# Shaping a helical minibinder against a response regulator domain

The target is a response regulatory domain-containing protein from the Cyanobacteriota/Melainabacteria group. Its binding site spans helices and neighboring loops, mixing hydrophobic patches with charged side chains. The binder, a 68-residue miniprotein, meets it with two helices.

Target sequence: MAKKILIIEDYPATSKMIADILELEGFEAVIEPDGITGLKKAAEEKPDLILLDIMLPGMDGLEVCTALKTDPRTKTIPIIILSVKASNEEIKAGLDCGAEDYITKPFEPLQLIEAVKKYLI

Starting binder: MKDAEDRAIEALAFYLAFQYFLQEAKKRRENGDDDPDEIERLEKRADRYYGAFKAYLKAFRQALREEQ

This is the structural model for those sequences.
Amino acid sequence: MAKKILIIEDYPATSKMIADILELEGFEAVIEPDGITGLKKAAEEKPDLILLDIMLPGMDGLEVCTALKTDPRTKTIPIIILSVKASNEEIKAGLDCGAEDYITKPFEPLQLIEAVKKYLI
Amino acid sequence: MKDAEDRAIEALAFYLAFQYFLQEAKKRRENGDDDPDEIERLEKRADRYYGAFKAYLKAFRQALREEQ
Repeated sequence: MAKKILIIEDYPATSKMIADILELEGFEAVIEPDGITGLKKAAEEKPDLILLDIMLPGMDGLEVCTALKTDPRTKTIPIIILSVKASNEEIKAGLDCGAEDYITKPFEPLQLIEAVKKYLI
Repeated sequence: MKDAEDRAIEALAFYLAFQYFLQEAKKRRENGDDDPDEIERLEKRADRYYGAFKAYLKAFRQALREEQ
């Protein structure tokens, strides 16, 4: 069975690009465009990993990460943050919320693939 | 301007995706692997990302002109 990766990303061209990369590597990709539906979908789909863009409209993406890591239904799911925000302070804040890794945009497709595989076995 | 910077970041992301899919298709041809329909799908995907790269590069250039 293919491992399932939930992509929480509001920009459709970016989420489609990420899904295409992951699907070539044999993963199943599920896209959610906002934080609220992303939280619900994580509990329902029980993905093996979450890719979370913290630059979400209407909700602080770090709050989404914190909510995922405090909810018993989702707290064990590894989270990798994707963001254009690249300062040491922003990266630290993302990791302090419980994310396993932080990838800055733009990223090399192999960088994304390697990070996903690291936390999926 | 932030809008121009965002366009440049997306253009680069799509160019990197284009290269990734094109290189995967090339690798499969060179190894003699084996499913021409899959190689064609990879090449078509690469073409779509190259098209996206060009569109975002055009948008980036337009955003720069509007800053003047």

The structures and binding effects described here all come from computation, not measurement. Each variant is compared with the parent sequence, meaning the best design so far. Mutations always refer to the binder.

## Around the target's D20 and the P106 loop

The first variant carries R45L in helix 2, and its predicted affinity is higher. Arginine forms a salt bridge with the target's D20 but also sits near the target's positively charged K16. Leucine still rests against D20 and gives up both charge interactions. Relief from repulsion may contribute, although the binder's R48 now approaches K16, and its Y20 loses contact with the target's I21. This variant becomes the parent sequence.

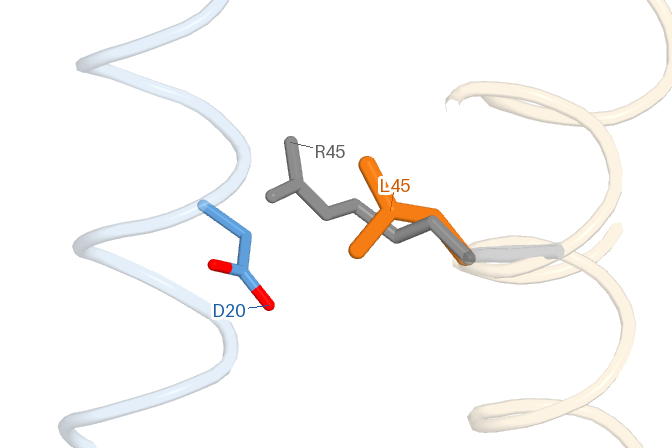
R45L beside the target's D20, with the old side chain in gray, the new one in orange and target residues in blue. The close-ups each come from a single predicted structure, whose polar contacts are dashed; the discussion ignores those that don't recur across predictions.

With L16E in helix 1, predicted affinity decreases sharply. Leucine only grazes the target's stretch from P106 to P109, yet with glutamate the complex has no reliable placement. A negative charge beside the target's E108 and its nonpolar neighbors is a plausible cause. Leucine stays.

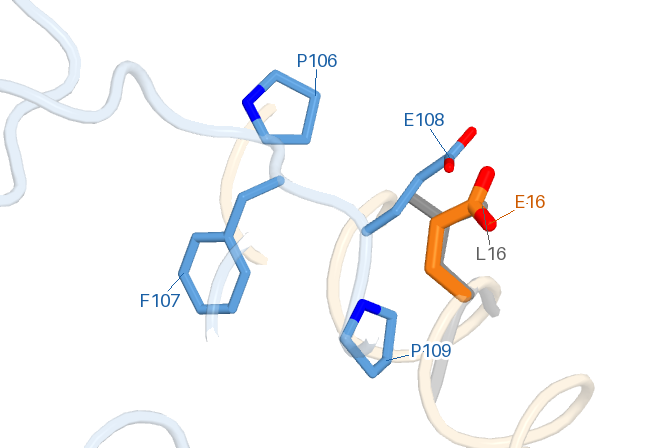
L16E near the target's P106, F107, E108 and P109.

Y49E, in helix 2, scores far below the parent sequence and is discarded. Tyrosine lies against the target's M17 and D20, hydrogen bonding to the backbone of the first and to the second. Glutamate leaves the binding pose uncertain, probably because it removes the ring and brings a like charge toward D20.

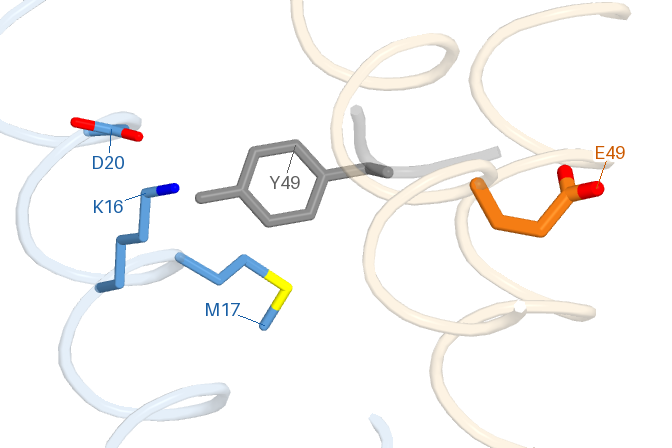
Y49E with the target's K16, M17 and D20.

The next variant pairs I9Q with Y49F and comes out behind in the prediction. In the parent sequence, I9 in helix 1 contacts the target's V84 and K105. Glutamine makes that position polar, while phenylalanine keeps the ring at 49 but lacks the hydrogen-bonding hydroxyl. No dependable pose emerges, and either mutation could be responsible. Neither is kept.

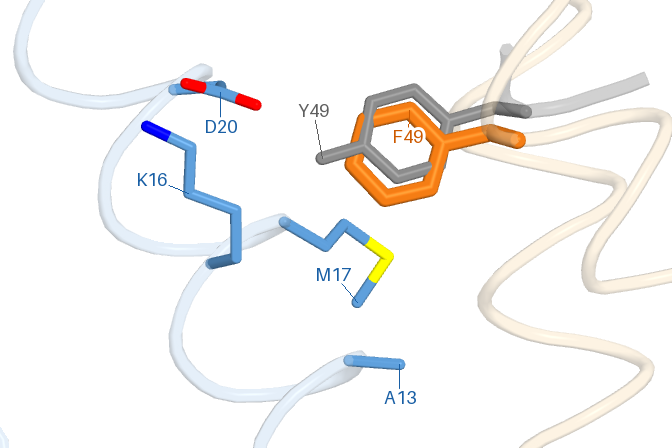
Y49F, one of the two mutations, with the target's A13, K16, M17 and D20.

## Beside the target's Y11

For Y56E in helix 2, the predicted effect is strongly negative. The binder's tyrosine leans on the target's Y11, an aromatic contact that a smaller, charged glutamate is unlikely to replace. The variant has no well-defined position on the target, so Y56 remains.

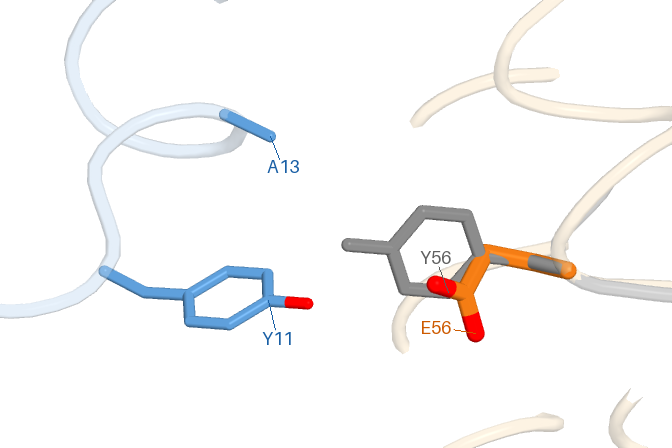
Y56E laid onto the parent sequence's pose, near the target's Y11 and A13.

Reversing a charge in helix 1 with E10K gives a much lower predicted affinity. Glutamate also sits against the target's Y11 and, in the starting design, hydrogen bonds to the target's T14. Lysine cannot accept a hydrogen bond, which may help explain why the docking becomes uncertain, though the contact with Y11 alone does not account for it. E10 is retained.

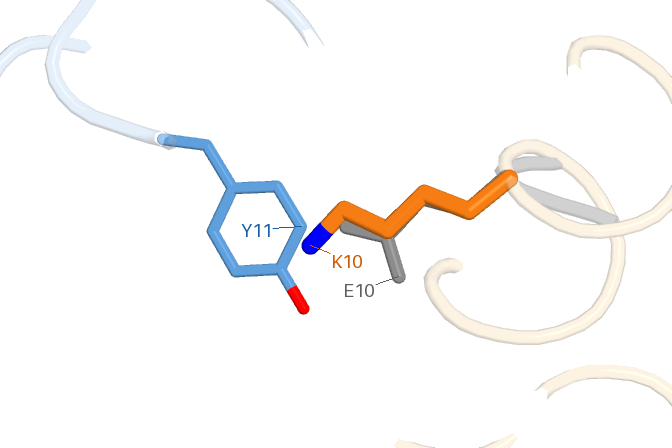
E10K laid onto the parent sequence's pose, beside the target's Y11.

## Along the target's helix

F21R, in helix 1, comes out far behind in the prediction and is dropped. Phenylalanine covers the target's D20, I21 and L24. Arginine might seem a natural partner for D20, but the rest of this patch is hydrophobic, and the model finds no convincing arrangement. Burying a charge here probably costs more than a salt bridge could repay.

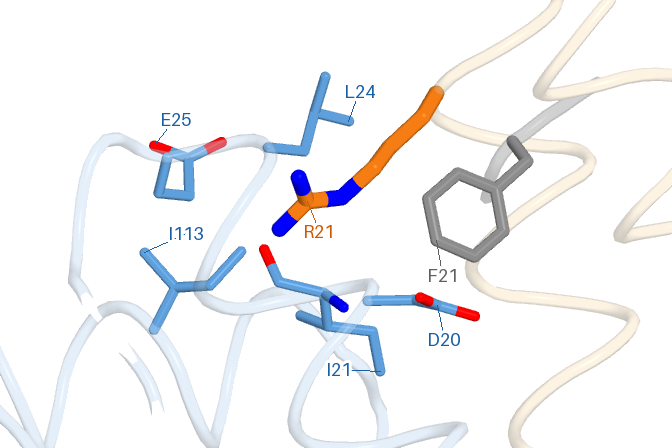
F21R laid onto the parent sequence's pose, with the target's D20, I21, L24, E25 and I113.

Predicted affinity also falls steeply with R48Q in helix 2. In the parent sequence, R48 is close to the target's K16 but forms a salt bridge with the target's D20. Neutral glutamine can provide neither the repulsion nor the salt bridge, and the pose becomes unreliable. With R45 already replaced, this remaining positive charge may be valuable near D20. R48 stays.

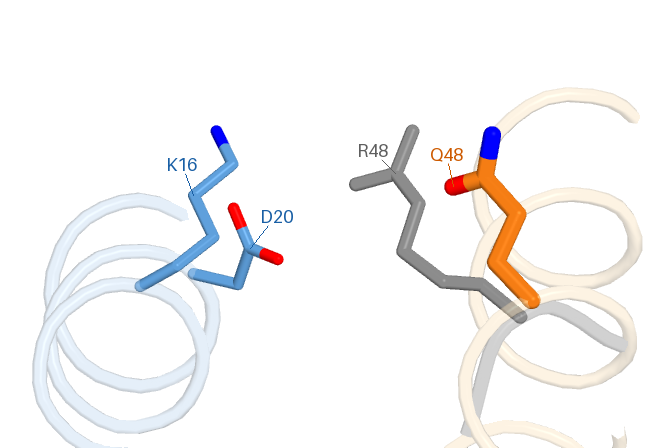
R48Q laid onto the parent sequence's pose, near the target's K16 and D20.

## Between the target's M17 and the P106 loop

L16I scores below the parent sequence and is set aside. Leucine's light contact with the target's P106 to P109 gives way to an uncertain pose, even though isoleucine is equally large and hydrophobic. Together with L16E, this suggests that shape matters as well as charge. Isoleucine branches close to the backbone, which may fit this helical position less well.

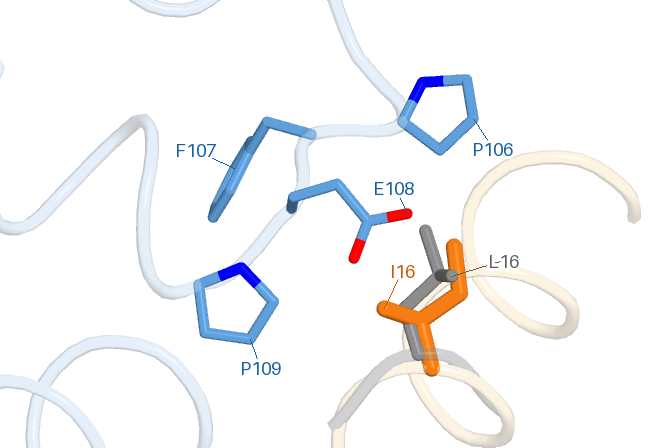
L16I beside the target's P106, F107, E108 and P109.

With A13Q in helix 1, predicted affinity increases substantially. Alanine reaches only the target's M17. Glutamine keeps that contact, extends to the target's P106 and F107, and hydrogen bonds to the F107 backbone. The binder's Y20 also regains the target's I21. Glutamine seems well suited to the gap between helix and loop, with enough length to cross it and an amide to pair with the backbone. This is the new parent sequence.

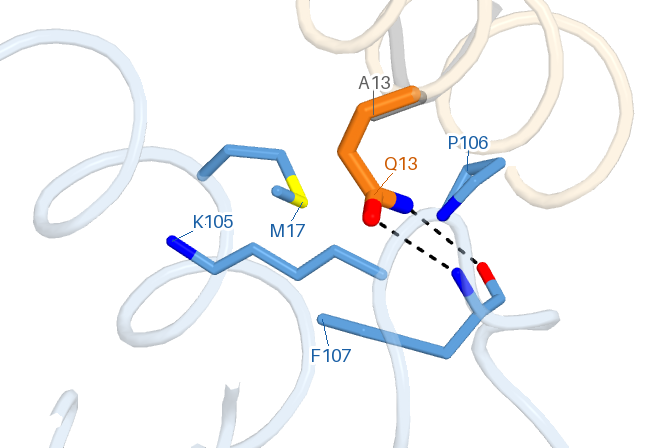
A13Q among the target's M17, K105, P106 and F107.

Changing the same position again, Q13V, has a large negative predicted effect. Valine still touches the target's M17, P106 and F107 but cannot make the backbone hydrogen bond. The binder's Y20 loses the target's I21, and its Y56 loses both packing and a hydrogen bond with the target's Y11. A new salt bridge from the binder's E10 to the target's K105 does not compensate. Since alanine and valine both trail glutamine, its reach and polar tip probably matter, and Q13 is kept.

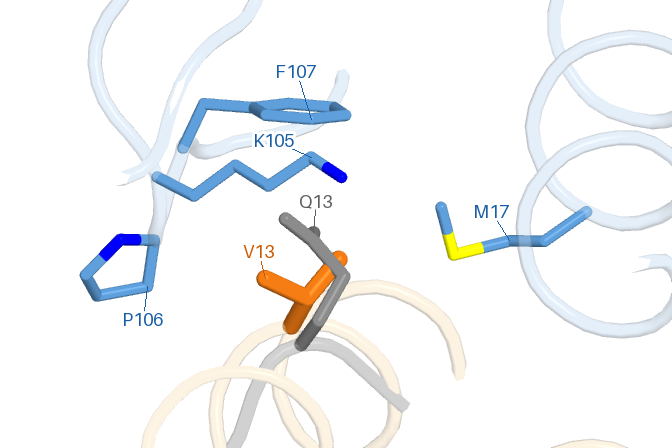
Q13V among the target's M17, K105, P106 and F107.

Next door, F14L has a lower predicted affinity. Phenylalanine spans the target's A13 and M17, whereas leucine reaches only A13. The binder's Y20 also slips off the target's I21 and L24. Polar contacts appear, from the binder's E10 to the target's K105 and from its Y49 to the target's K16 backbone, but the lost hydrophobic coverage apparently counts for more. F14 remains.

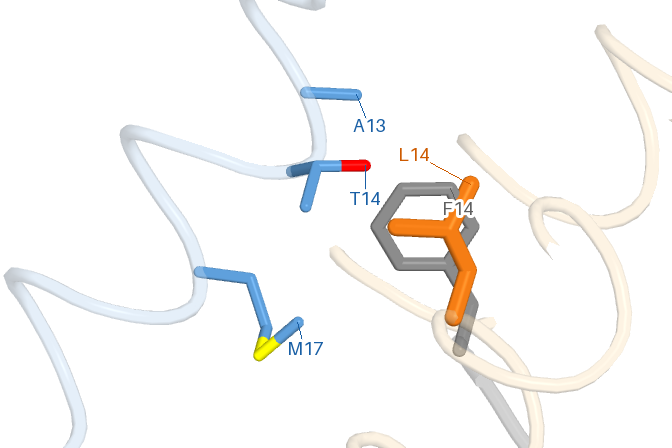
F14L with the target's A13, T14 and M17.

## Around the rim of the interface

L45I leaves predicted affinity essentially unchanged. Leucine rests on the target's D20, while isoleucine only brushes it, suggesting that close packing at this spot contributes little. The parent sequence keeps its leucine.

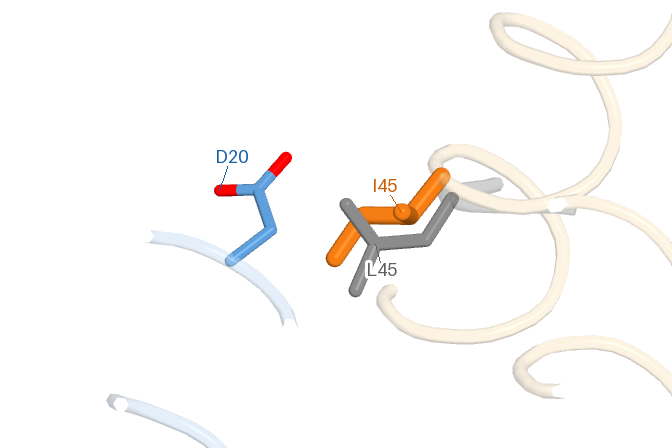
L45I beside the target's D20.

A variant combining D6W and L12R, both in helix 1, scores above the parent sequence. Neither aspartate nor tryptophan at position 6 holds a consistent contact with the target in this comparison. Arginine at 12 lies against the target's P106 as leucine does, and the binder's M1 gains a contact with the target's V84. These small changes do not clearly explain the result or separate the two mutations. Both are carried forward.

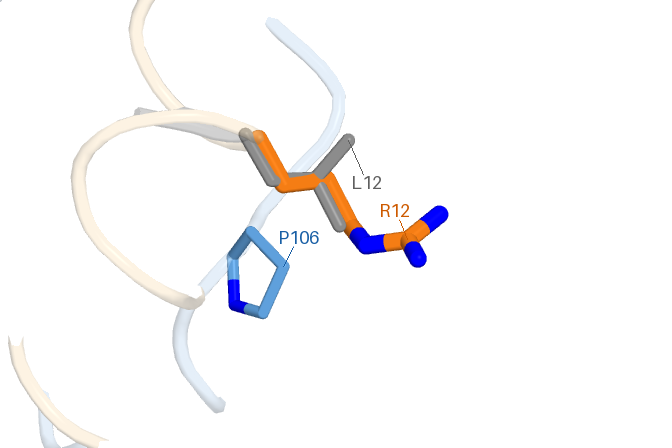
L12R, one of the two mutations, beside the target's P106.

In helix 2, L42I comes out ahead in the prediction and joins the parent sequence. Both side chains contact the target's L24, so the pairing stays hydrophobic. The only new interaction brings the binder's E24 near the target's E25, a like-charge pair that would hardly help. Isoleucine may fit subtly better, but the contacts leave the gain unexplained.

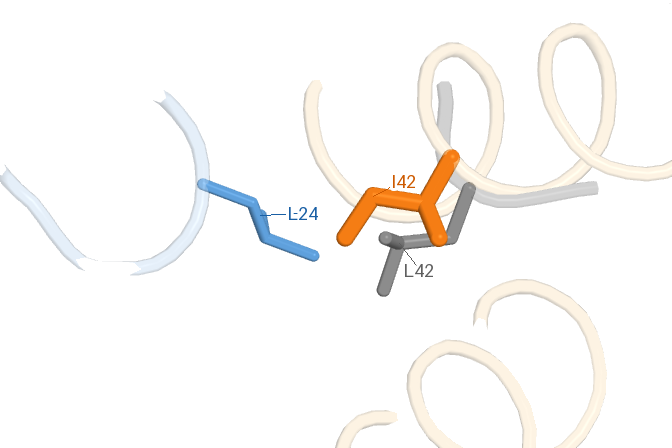
L42I against the target's L24.

## The loops at V84 and P106

Predicted affinity decreases with I9T. Isoleucine sits against the target's V84 and K105, while the smaller, more polar threonine only skims those residues and P106. The binder's W6, which touches V84 in this parent sequence, shifts to the target's Y11, and its L16 picks up the target's P106. Position 9 appears to need hydrophobic bulk, which also fits the earlier variant containing I9Q. Isoleucine stays.

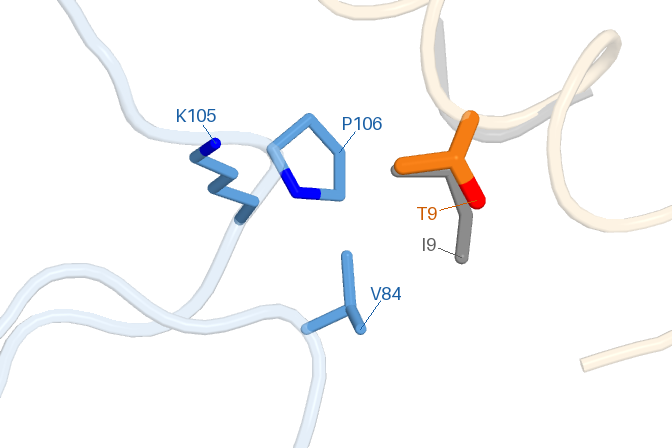
I9T near the target's V84, K105 and P106.

L16F scores about level with the parent sequence and is not adopted. Leucine now contacts the target's E108, and phenylalanine adds the target's P106 and F107, so broader contact does not automatically raise predicted affinity. Both side chains are nonpolar and unbranched next to the backbone, which may be why they fare better here than glutamate or isoleucine.

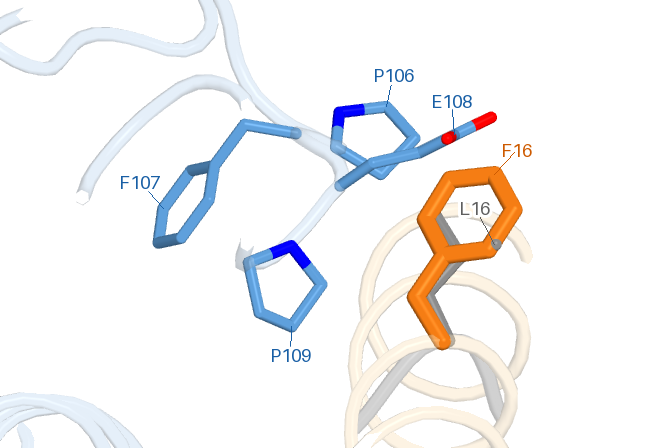
L16F on its own, with the target's P106, F107, E108 and P109.

When L16F is combined with D35P, A52L and L57D, the predicted effect is positive. F16 again covers the target's P106, F107 and E108. Position 35 in the binder's loop and positions 52 and 57 in helix 2 have no persistent target contact, before or after. The binder's R28 gains the target's L24, while its W6 leaves the target's V84. Because L16F alone makes little difference, the gain probably involves the other mutations, perhaps through the binder's own fold, but none can be singled out. All four are kept.

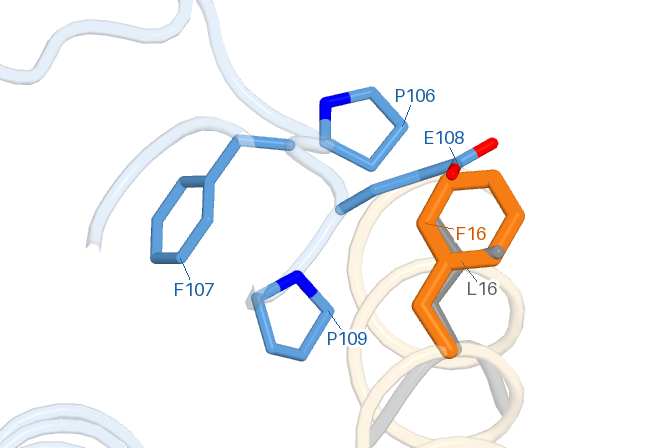
L16F in the combined variant, with the target's P106, F107, E108 and P109.

## What this target wants from a binder

That last variant is the best design overall, carrying D6W, L12R, A13Q, L16F, D35P, L42I, R45L, A52L and L57D. Its interface is modelled with confidence, and its predicted affinity is far higher than that of the starting design.

Final binder: MKDAEWRAIEARQFYFAFQYFLQEAKKRRENGDDPPDEIERIEKLADRYYGLFKAYDKAFRQALREEQ

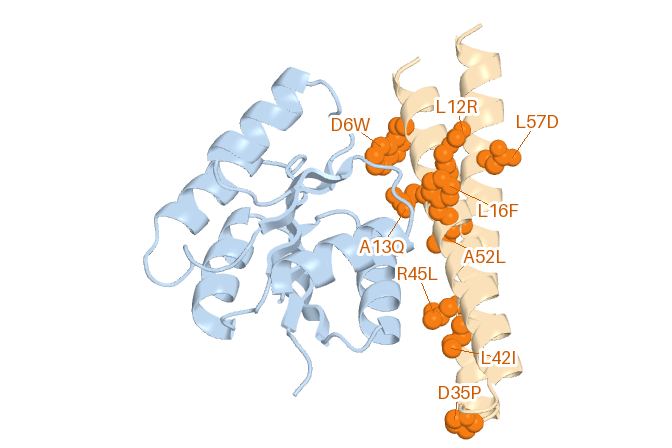
The whole final complex, with the target in pale blue, the binder in pale orange and side chains that differ from the start as orange spheres.

The predictions favor broad aromatic coverage of the target's helical face. The binder's F14 covers the target's A13 and M17, and its F21 covers D20, I21 and L24. The binder's Y20, never mutated here, reaches from the target's I21 and L24 to P109, L110 and I113, and hydrogen bonds to E25. At the edges, the preferred binder residues are isoleucine at 9 and 42, leucine or phenylalanine at 16, and leucine or isoleucine at 45.

Polar groups are favored where they have a specific partner. The clearest case is the binder's Q13, which reaches the target's F107 backbone. The binder's Y49 hydrogen bonds to the target's M17 backbone and D20, while its E10 and Y56 meet the target's T14 and Y11. Arginine is preferred to glutamine at binder position 48, near the target's D20, although its salt bridge is not evident in the final model.

The predictions argue against glutamate at binder positions 16, 49 and 56, lysine at 10 and arginine at 21. They also disfavor smaller side chains at 9, 13 and 14, and isoleucine at 16, where hydrophobic character alone appears not to be enough.